Scientist: A phenylalanine on one helix of this cyanobacterial inositol-phosphate phosphatase offers an aromatic ring near several charged side chains. Here is the target: MEFWASVLDFCQNITQKVGIQLMADFGQVQASNKDDGSLVTKSDAFADQEITKAIAFQFPTHGILSEEAQHVFPDTEWCWIIDPLDGTTNFTRGIPIWGISLGLLYKGTPVFGYVHFPPIAQSFHGFWLGESGITGVETAAFLNGKPIHSSTDSPSNNHFFNLCSRSTSIMQQPFPCKIRMLGVASYNFLTVATGAVLGGVEATPKIWDIAGAWVIVQAAGGVWVSLDDEAIFPLKVGQNYGRRSLPTLVASNPELVSVFKPLVEFIGKKKRT

Our starting minibinder, 79 residues long, is: GKPVTKAQYEFFKDTLIDRFARKYKDFVTEEEADEVKKKYKPKIRKAKIDEELEKVADENIETLLEMLEEGIKRKRRRR

In silico complex, binder last:
Amino acid sequence: MEFWASVLDFCQNITQKVGIQLMADFGQVQASNKDDGSLVTKSDAFADQEITKAIAFQFPTHGILSEEAQHVFPDTEWCWIIDPLDGTTNFTRGIPIWGISLGLLYKGTPVFGYVHFPPIAQSFHGFWLGESGITGVETAAFLNGKPIHSSTDSPSNNHFFNLCSRSTSIMQQPFPCKIRMLGVASYNFLTVATGAVLGGVEATPKIWDIAGAWVIVQAAGGVWVSLDDEAIFPLKVGQNYGRRSLPTLVASNPELVSVFKPLVEFIGKKKRT
Amino acid sequence: GKPVTKAQYEFFKDTLIDRFARKYKDFVTEEEADEVKKKYKPKIRKAKIDEELEKVADENIETLLEMLEEGIKRKRRRR
């Protein structure tokens, strides 16, 4: 099986398998707070263990960095970045927007992303080759196997922009489109990739929230902007990414960066969240 | 399956035991994590083929999830 066909097949199978169990758990699991105030469930741990086991067996030379396991970027040519359950709060509250995010990095830069949302039956994937030198696929983004593209529209009262719960201060001033808050970082970004919204901001995403979506958004024609003015990729071997927040603006096209960035860039200047 | 490298064994151990214990330290004591290591570390070290390692991994995952569930229950009862 060709490498990229093998990678895509793997992601489809593992996210489907894990997704079935997560759907059975959805709204039914007991959650507890960690000392830092975040939630944990047995379902998070199951997803993390199953996905990391599957990668280790299918791609034994690939490294892994995941929210639930290793935060240090390994010395491997290929590395998976995993968020086994993005939207744990929605998951425990019975709100049907949460997902599994997989990013595949080549020499520290994401080149493939796969993000699956079991409760709404949406699977996103994409290839973004950049300057990687990788061949055998073309840059493209897909939802459920169908090509997707970000919007070329200008803002209006009939367009949307996504916020996270930590960026609501944006609403203290006029904004050129309506606001949505979907509650899941990857989904906030991926609705830009489909053309459903014109942009979004996340104040404190971690590397595992963004690696898969970063590929798909750019492959669809969207623009990813680091609000702290620091390059995210390539990742550096031996560095710990577990505590680094990556304040982010995503815009549906390049012209909208100049529209949105002045309205949201203060998010990147906030103290550690 | 194909042969498993030393790097695969070490990654498997790091991911499925040591990092689990660190991630869930609020619900699982170091002593409980050490008991899991003692049970499974020799089996992982001795595994020579994919099938043996996968079986050990499945048993280890079940043990860790049961241990976490009990830790969550204990923390909720302390309320």

How do they meet?

Colleague: That ring is target Phe57. The binder's first and third helices lie against the target stretch from Lys42 to Phe57, while its loop reaches Ser32, Asp35 and Val40. All structures and outcomes here are computed, and only experiments could confirm them.

Scientist: Take the binder swaps E59Q/M67V. Is binding increased, decreased or unchanged?

Colleague: Decreased, by prediction. Neither third-helix residue has a steady hold on the target, yet the variant has no reliable pose. The contacts don't explain it.

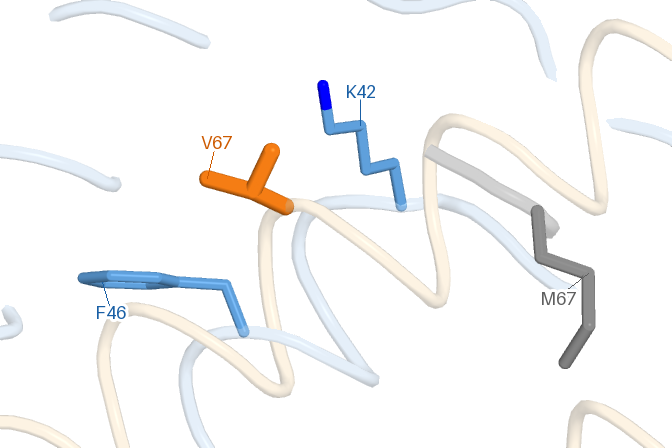
M67V overlaid on the earlier pose near target Lys42 and Phe46, with the old side chain gray, the new orange and target residues blue. Dashes in these pictures mark polar contacts in a single prediction; the text goes by what most predictions agree on, which may be fewer bonds.

Scientist: Would K6E/F11I outcompete the working design?

Colleague: Plausibly yes, the predictions say, so both swaps stay. On the first helix, position 11 moves from target Ala56 to Pro60, and binder Phe12 gains packing against Ala56 and Phe57. Position 6 makes no lasting contact either way. Neither swap can take the credit alone.

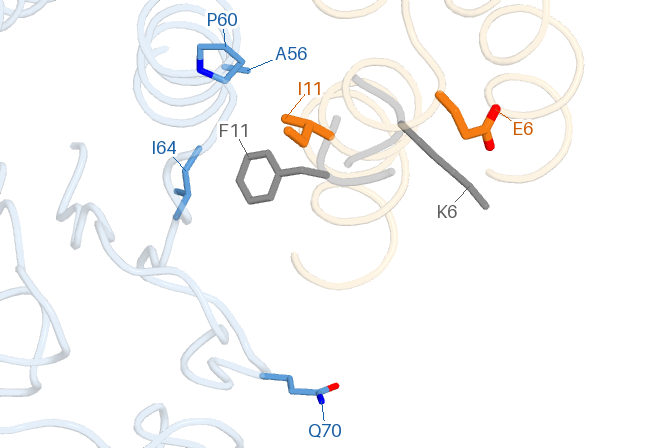
F11I/K6E with target Ala56, Pro60, Ile64 and Gln70.

Scientist: Does R19D/D50Q/L68E compromise binding?

Colleague: Yes, severely in the model, which finds no dependable pose. Binder Arg19 forms salt bridges with target Asp48 and Glu68 and a hydrogen bond with Ser66. Aspartate would bring negative charge to that acidic patch. That is a likely cause, since binder Asp50 and Leu68 only graze the target, but the step doesn't isolate it.

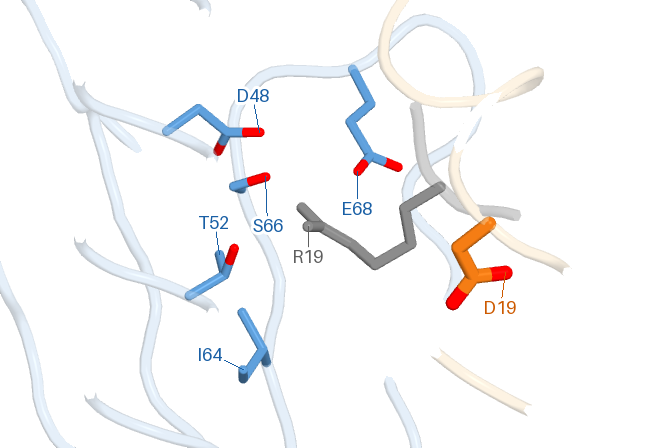
R19D overlaid on the earlier pose near target Asp48, Ser66 and Glu68.

Scientist: How would you classify E54K?

Colleague: As a large predicted decrease. Glu54, on the third helix, pairs with target Lys53 and rests against Phe57. The variant cannot be placed confidently, perhaps because lysine turns that attraction into repulsion.

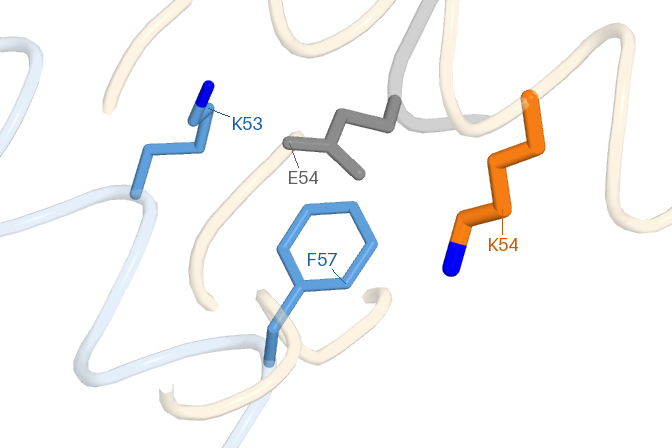
E54K overlaid on the earlier pose near target Lys53 and Phe57.

Scientist: Would F12M/T15Y beat the working design?

Colleague: No, it is expected to lose, and its pose is uncertain. Binder Phe12 covers target Ala56 and Phe57, and Thr15 sits against Thr52. Methionine gives up a flat ring and tyrosine adds bulk, so either could spoil the fit.

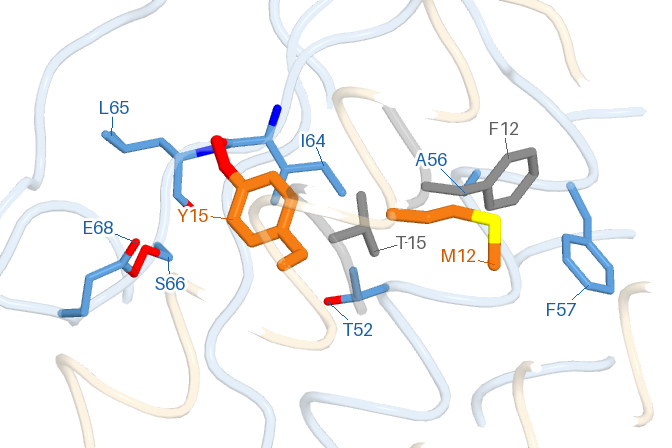
T15Y/F12M with target Thr52, Ala56 and Phe57.

Scientist: Does D58S/L68V weaken binding?

Colleague: Yes, the computed loss is large, with no convincing pose. Binder Asp58 lies near the like charge of target Glu50 but forms a salt bridge with Lys53. Losing that bridge may outweigh relieving the repulsion. However, binder Leu68 also changes, and although it only brushes the target, valine suits a helix less well.

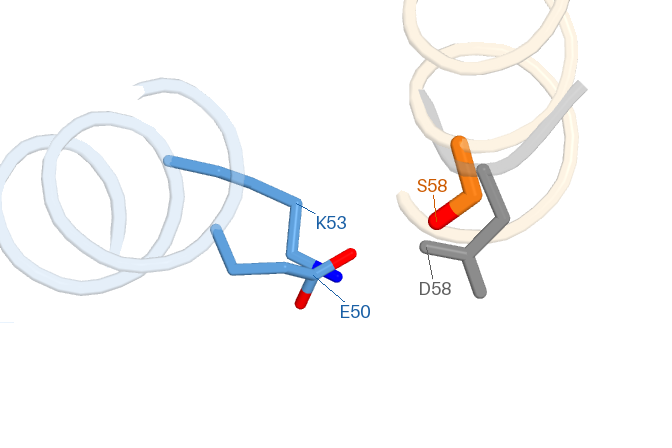
D58S overlaid on the earlier pose near target Glu50 and Lys53.

Scientist: Which way does F12R/Y24V/E69L move binding?

Colleague: Sharply down, by prediction. Three binder contacts are at stake: Phe12 on target Ala56 and Phe57, Tyr24 on Val40 and Ala45, and Glu69's salt bridge with Lys42. Two rings and an acid go at once, and no trustworthy pose remains to show which matters most.

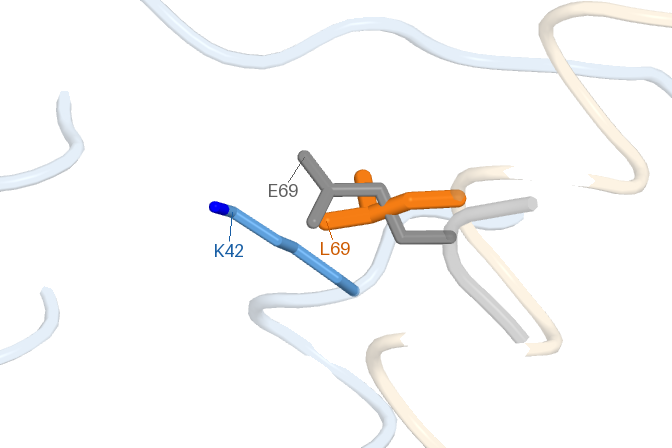
E69L overlaid on the earlier pose near target Lys42.

Scientist: Could F20L outcompete the working design?

Colleague: No, it is predicted to lose badly, with no settled pose. Phe20, on the first helix, lies against target Gln49. Leucine is also hydrophobic, so the ring's size or flat face probably matters, at the interface or within the binder.

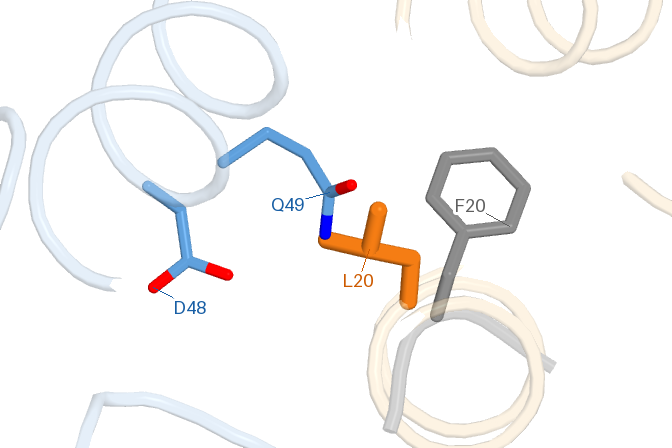
F20L overlaid on the earlier pose near target Asp48 and Gln49.

Scientist: Does E54L/K73R compromise binding?

Colleague: No, it is a predicted improvement, and both swaps carry forward. Binder Leu54 gives up the salt bridge but packs against target Phe57 and Lys53, while binder Leu53 loses touch with Phe57. Lysine's long carbon chain offers nonpolar surface, which may explain why leucine fits here although a positive charge fares poorly. Position 73 stays off the target, but its contribution can't be excluded.

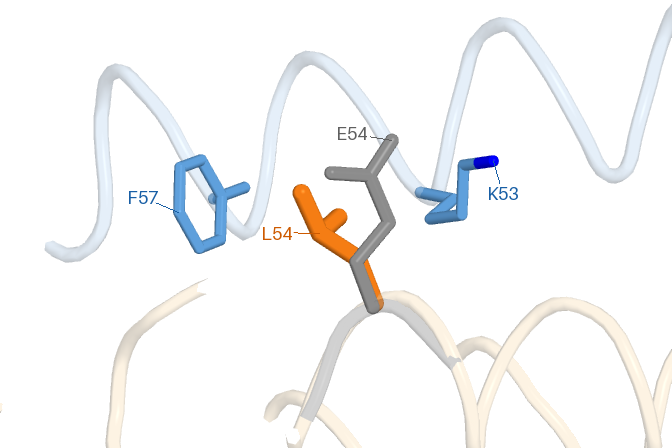
E54L with target Lys53 and Phe57.

Scientist: What effect does L16Y have?

Colleague: A large modelled decrease. Leu16, on the first helix, rests against target Lys53, and the tyrosine variant has no reliable pose. Its bulk or its hydroxyl may be hard to accommodate.

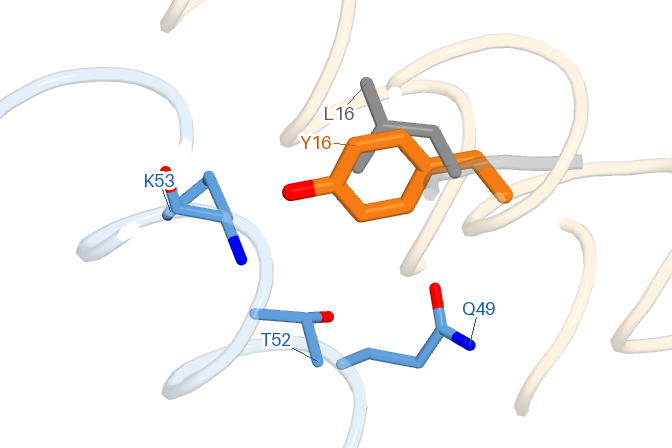
L16Y with target Gln49, Thr52 and Lys53.

Scientist: Would F12Y win against the working design?

Colleague: No, it is expected to fall far behind, without a credible pose. Only a hydroxyl is added to the ring covering target Ala56 and Phe57. That suggests a snug, nonpolar spot, consistent with the methionine and arginine variants.

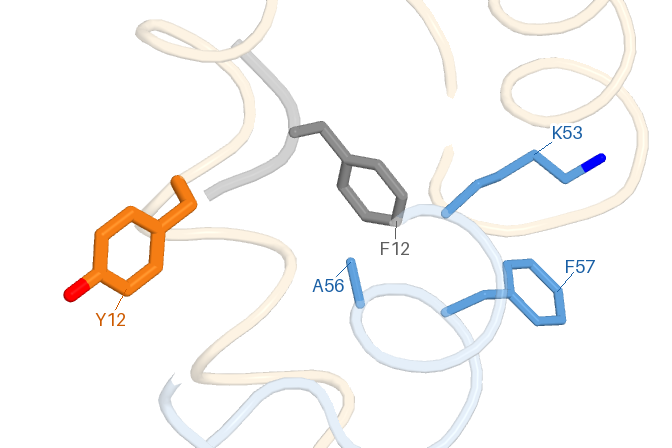
F12Y overlaid on the earlier pose near target Lys53, Ala56 and Phe57.

Scientist: Does the reversal I11F hurt binding?

Colleague: No, predicted binding improves, and it stays. Binder Ile11 by now only skims target Ala56 and Pro60, whereas phenylalanine packs against Thr52 and Ala56. Binder Ala7 reaches Pro60, Gln8 hydrogen-bonds to Phe57's backbone, and Phe12 shifts from Phe57 to Lys53, though Thr15 and Leu16 lose their packing. So isoleucine's place in an earlier winning pair doesn't make it the better residue here.

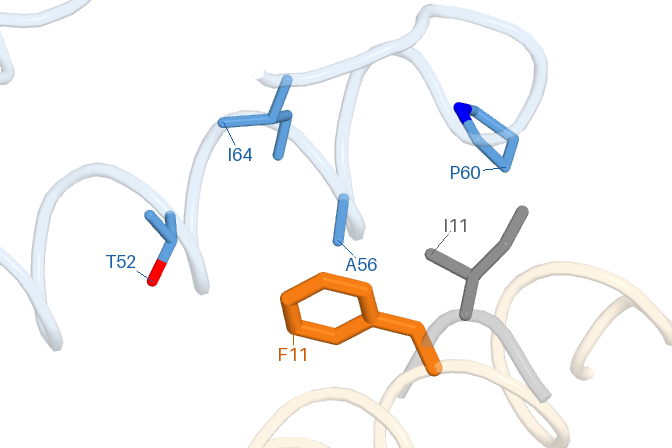
I11F with target Thr52, Ala56, Pro60 and Ile64.

Scientist: Is binding higher, lower or the same with Q8V?

Colleague: Much lower, as computed, and the pose becomes doubtful. Besides bonding to the target backbone, binder Gln8 packs against Phe57 and Pro60. Valine is shorter and its side chain cannot hydrogen-bond, which probably explains the loss.

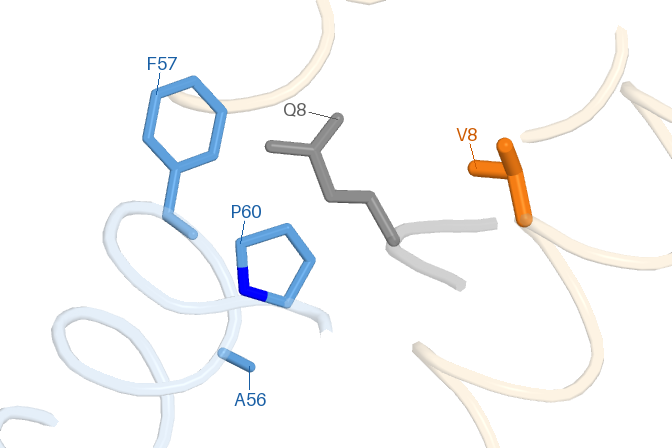
Q8V overlaid on the earlier pose near target Ala56, Phe57 and Pro60.

Scientist: Would L16F/D50V/I72M outcompete the working design?

Colleague: Plausibly yes, by prediction, and all three are kept. Binder Phe16 packs against target Gln49 and Lys53, where leucine had only glancing contacts. Met72, on the third helix, extends isoleucine's contact with Thr41 to Ser32 and Val40. Val50 meets Phe57 as aspartate did, but without a charge. Binder Phe12 and Ala57 also reach that ring, and Lys75 pairs with target Asp35.

No swap is isolated, but the result hints that tyrosine's trouble at 16 is its hydroxyl.

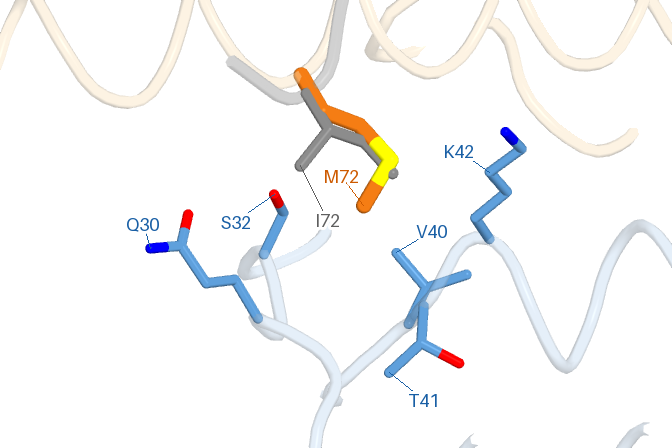
I72M with target Ser32, Val40 and Thr41.

Scientist: Does F16L/E66K/M72I compromise binding?

Colleague: Yes, heavily in the model. Binder Leu16 only grazes target Gln49, Ile72 only brushes Ser32 and Lys42, and the loop's Asp26 loses its packing on Lys34. Position 66 has no steady contact before or after. This supports the longer reach of Phe16 and Met72 without separating their effects.

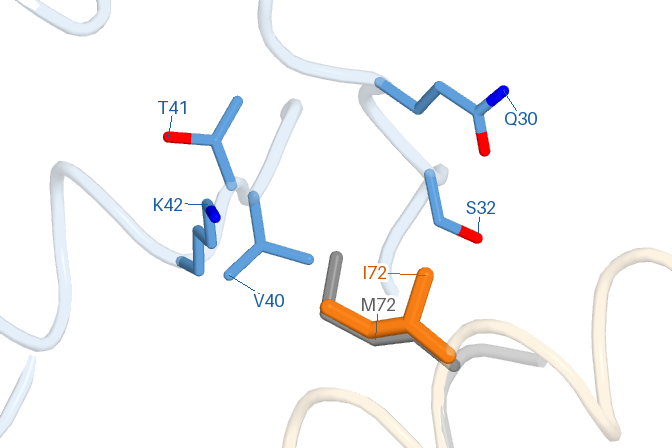
M72I with target Ser32, Val40, Thr41 and Lys42.

Scientist: How would you classify F16V/K23E?

Colleague: As a steep predicted decrease. Binder Val16 scarcely reaches target Gln49. Binder Lys23 has salt bridges with target Asp48 and Glu67, and glutamate trades them for one with Lys34 while sitting near the like charge of Glu68. Ala7 also leaves target Pro60, and Arg19 loses its bond to Ser66. Poorer packing and mismatched charge could both contribute.

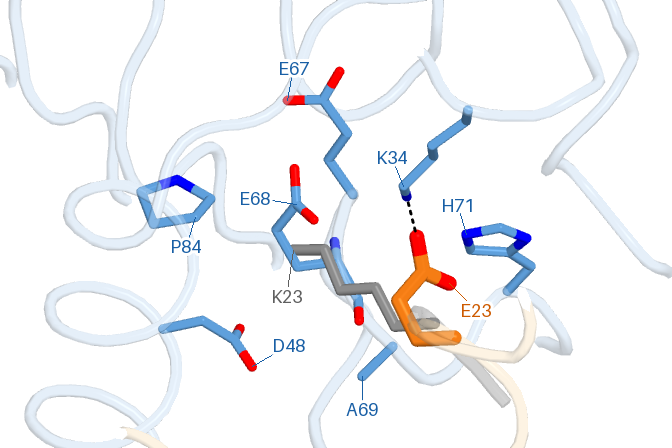
K23E with target Lys34, Asp48, Glu67 and Glu68.

Scientist: Would E59Q/T63D outcompete the working design?

Colleague: Plausibly not; the predictions have them evenly matched, so neither swap is kept. Both third-helix positions stay clear of the target. E59Q being tolerated here casts suspicion on M67V in the first step, though the surrounding sequence differs.

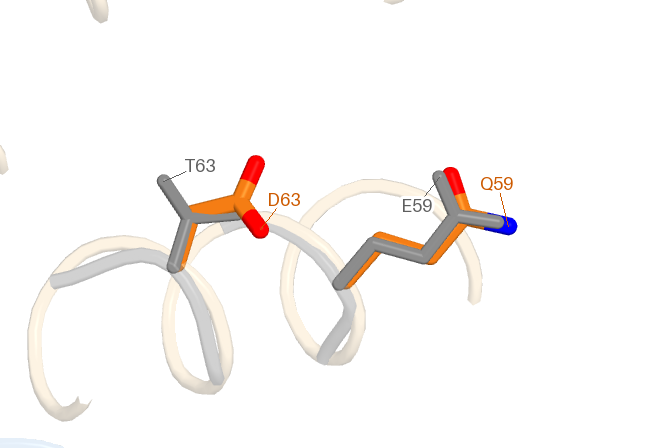
E59Q/T63D, with no target residue close enough to draw.

Scientist: Which design is best overall?

Colleague: The one carrying K6E/L16F/D50V/E54L/I72M/K73R, predicted to bind far better than the start, with a confidently modelled interface: GKPVTEAQYEFFKDTFIDRFARKYKDFVTEEEADEVKKKYKPKIRKAKIVEELLKVADENIETLLEMLEEGMRRKRRRR

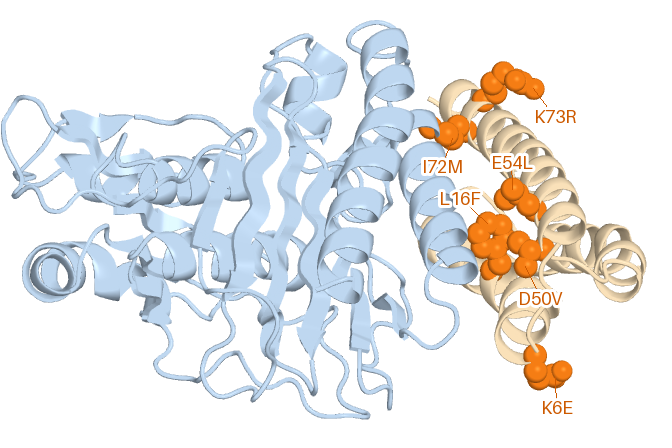
The final complex, with the target pale blue, the binder pale orange and side chains differing from the start as orange spheres.

Scientist: So what does this target want from a binder?

Colleague: The predictions favor phenylalanines at binder positions 11, 12, 16 and 20, covering the target helix from Gln49 to Phe57, with Gln8 bonding to its backbone. They also favor nonpolar Val50 and Leu54 around target Phe57, and a long Met72 reaching Ser32 and Val40.

Charges should complement the target: binder Arg19 and Lys23 facing Asp48, Glu67 and Glu68, Asp58 facing Lys53, and Glu69 facing Lys42. The evidence for these charges, and for positions 16, 50 and 72, comes mostly from combined swaps.

Avoid tyrosine at 12 or 16, smaller side chains in place of the phenylalanines, valine at 8, lysine at 54, and acids facing the target's acidic patch.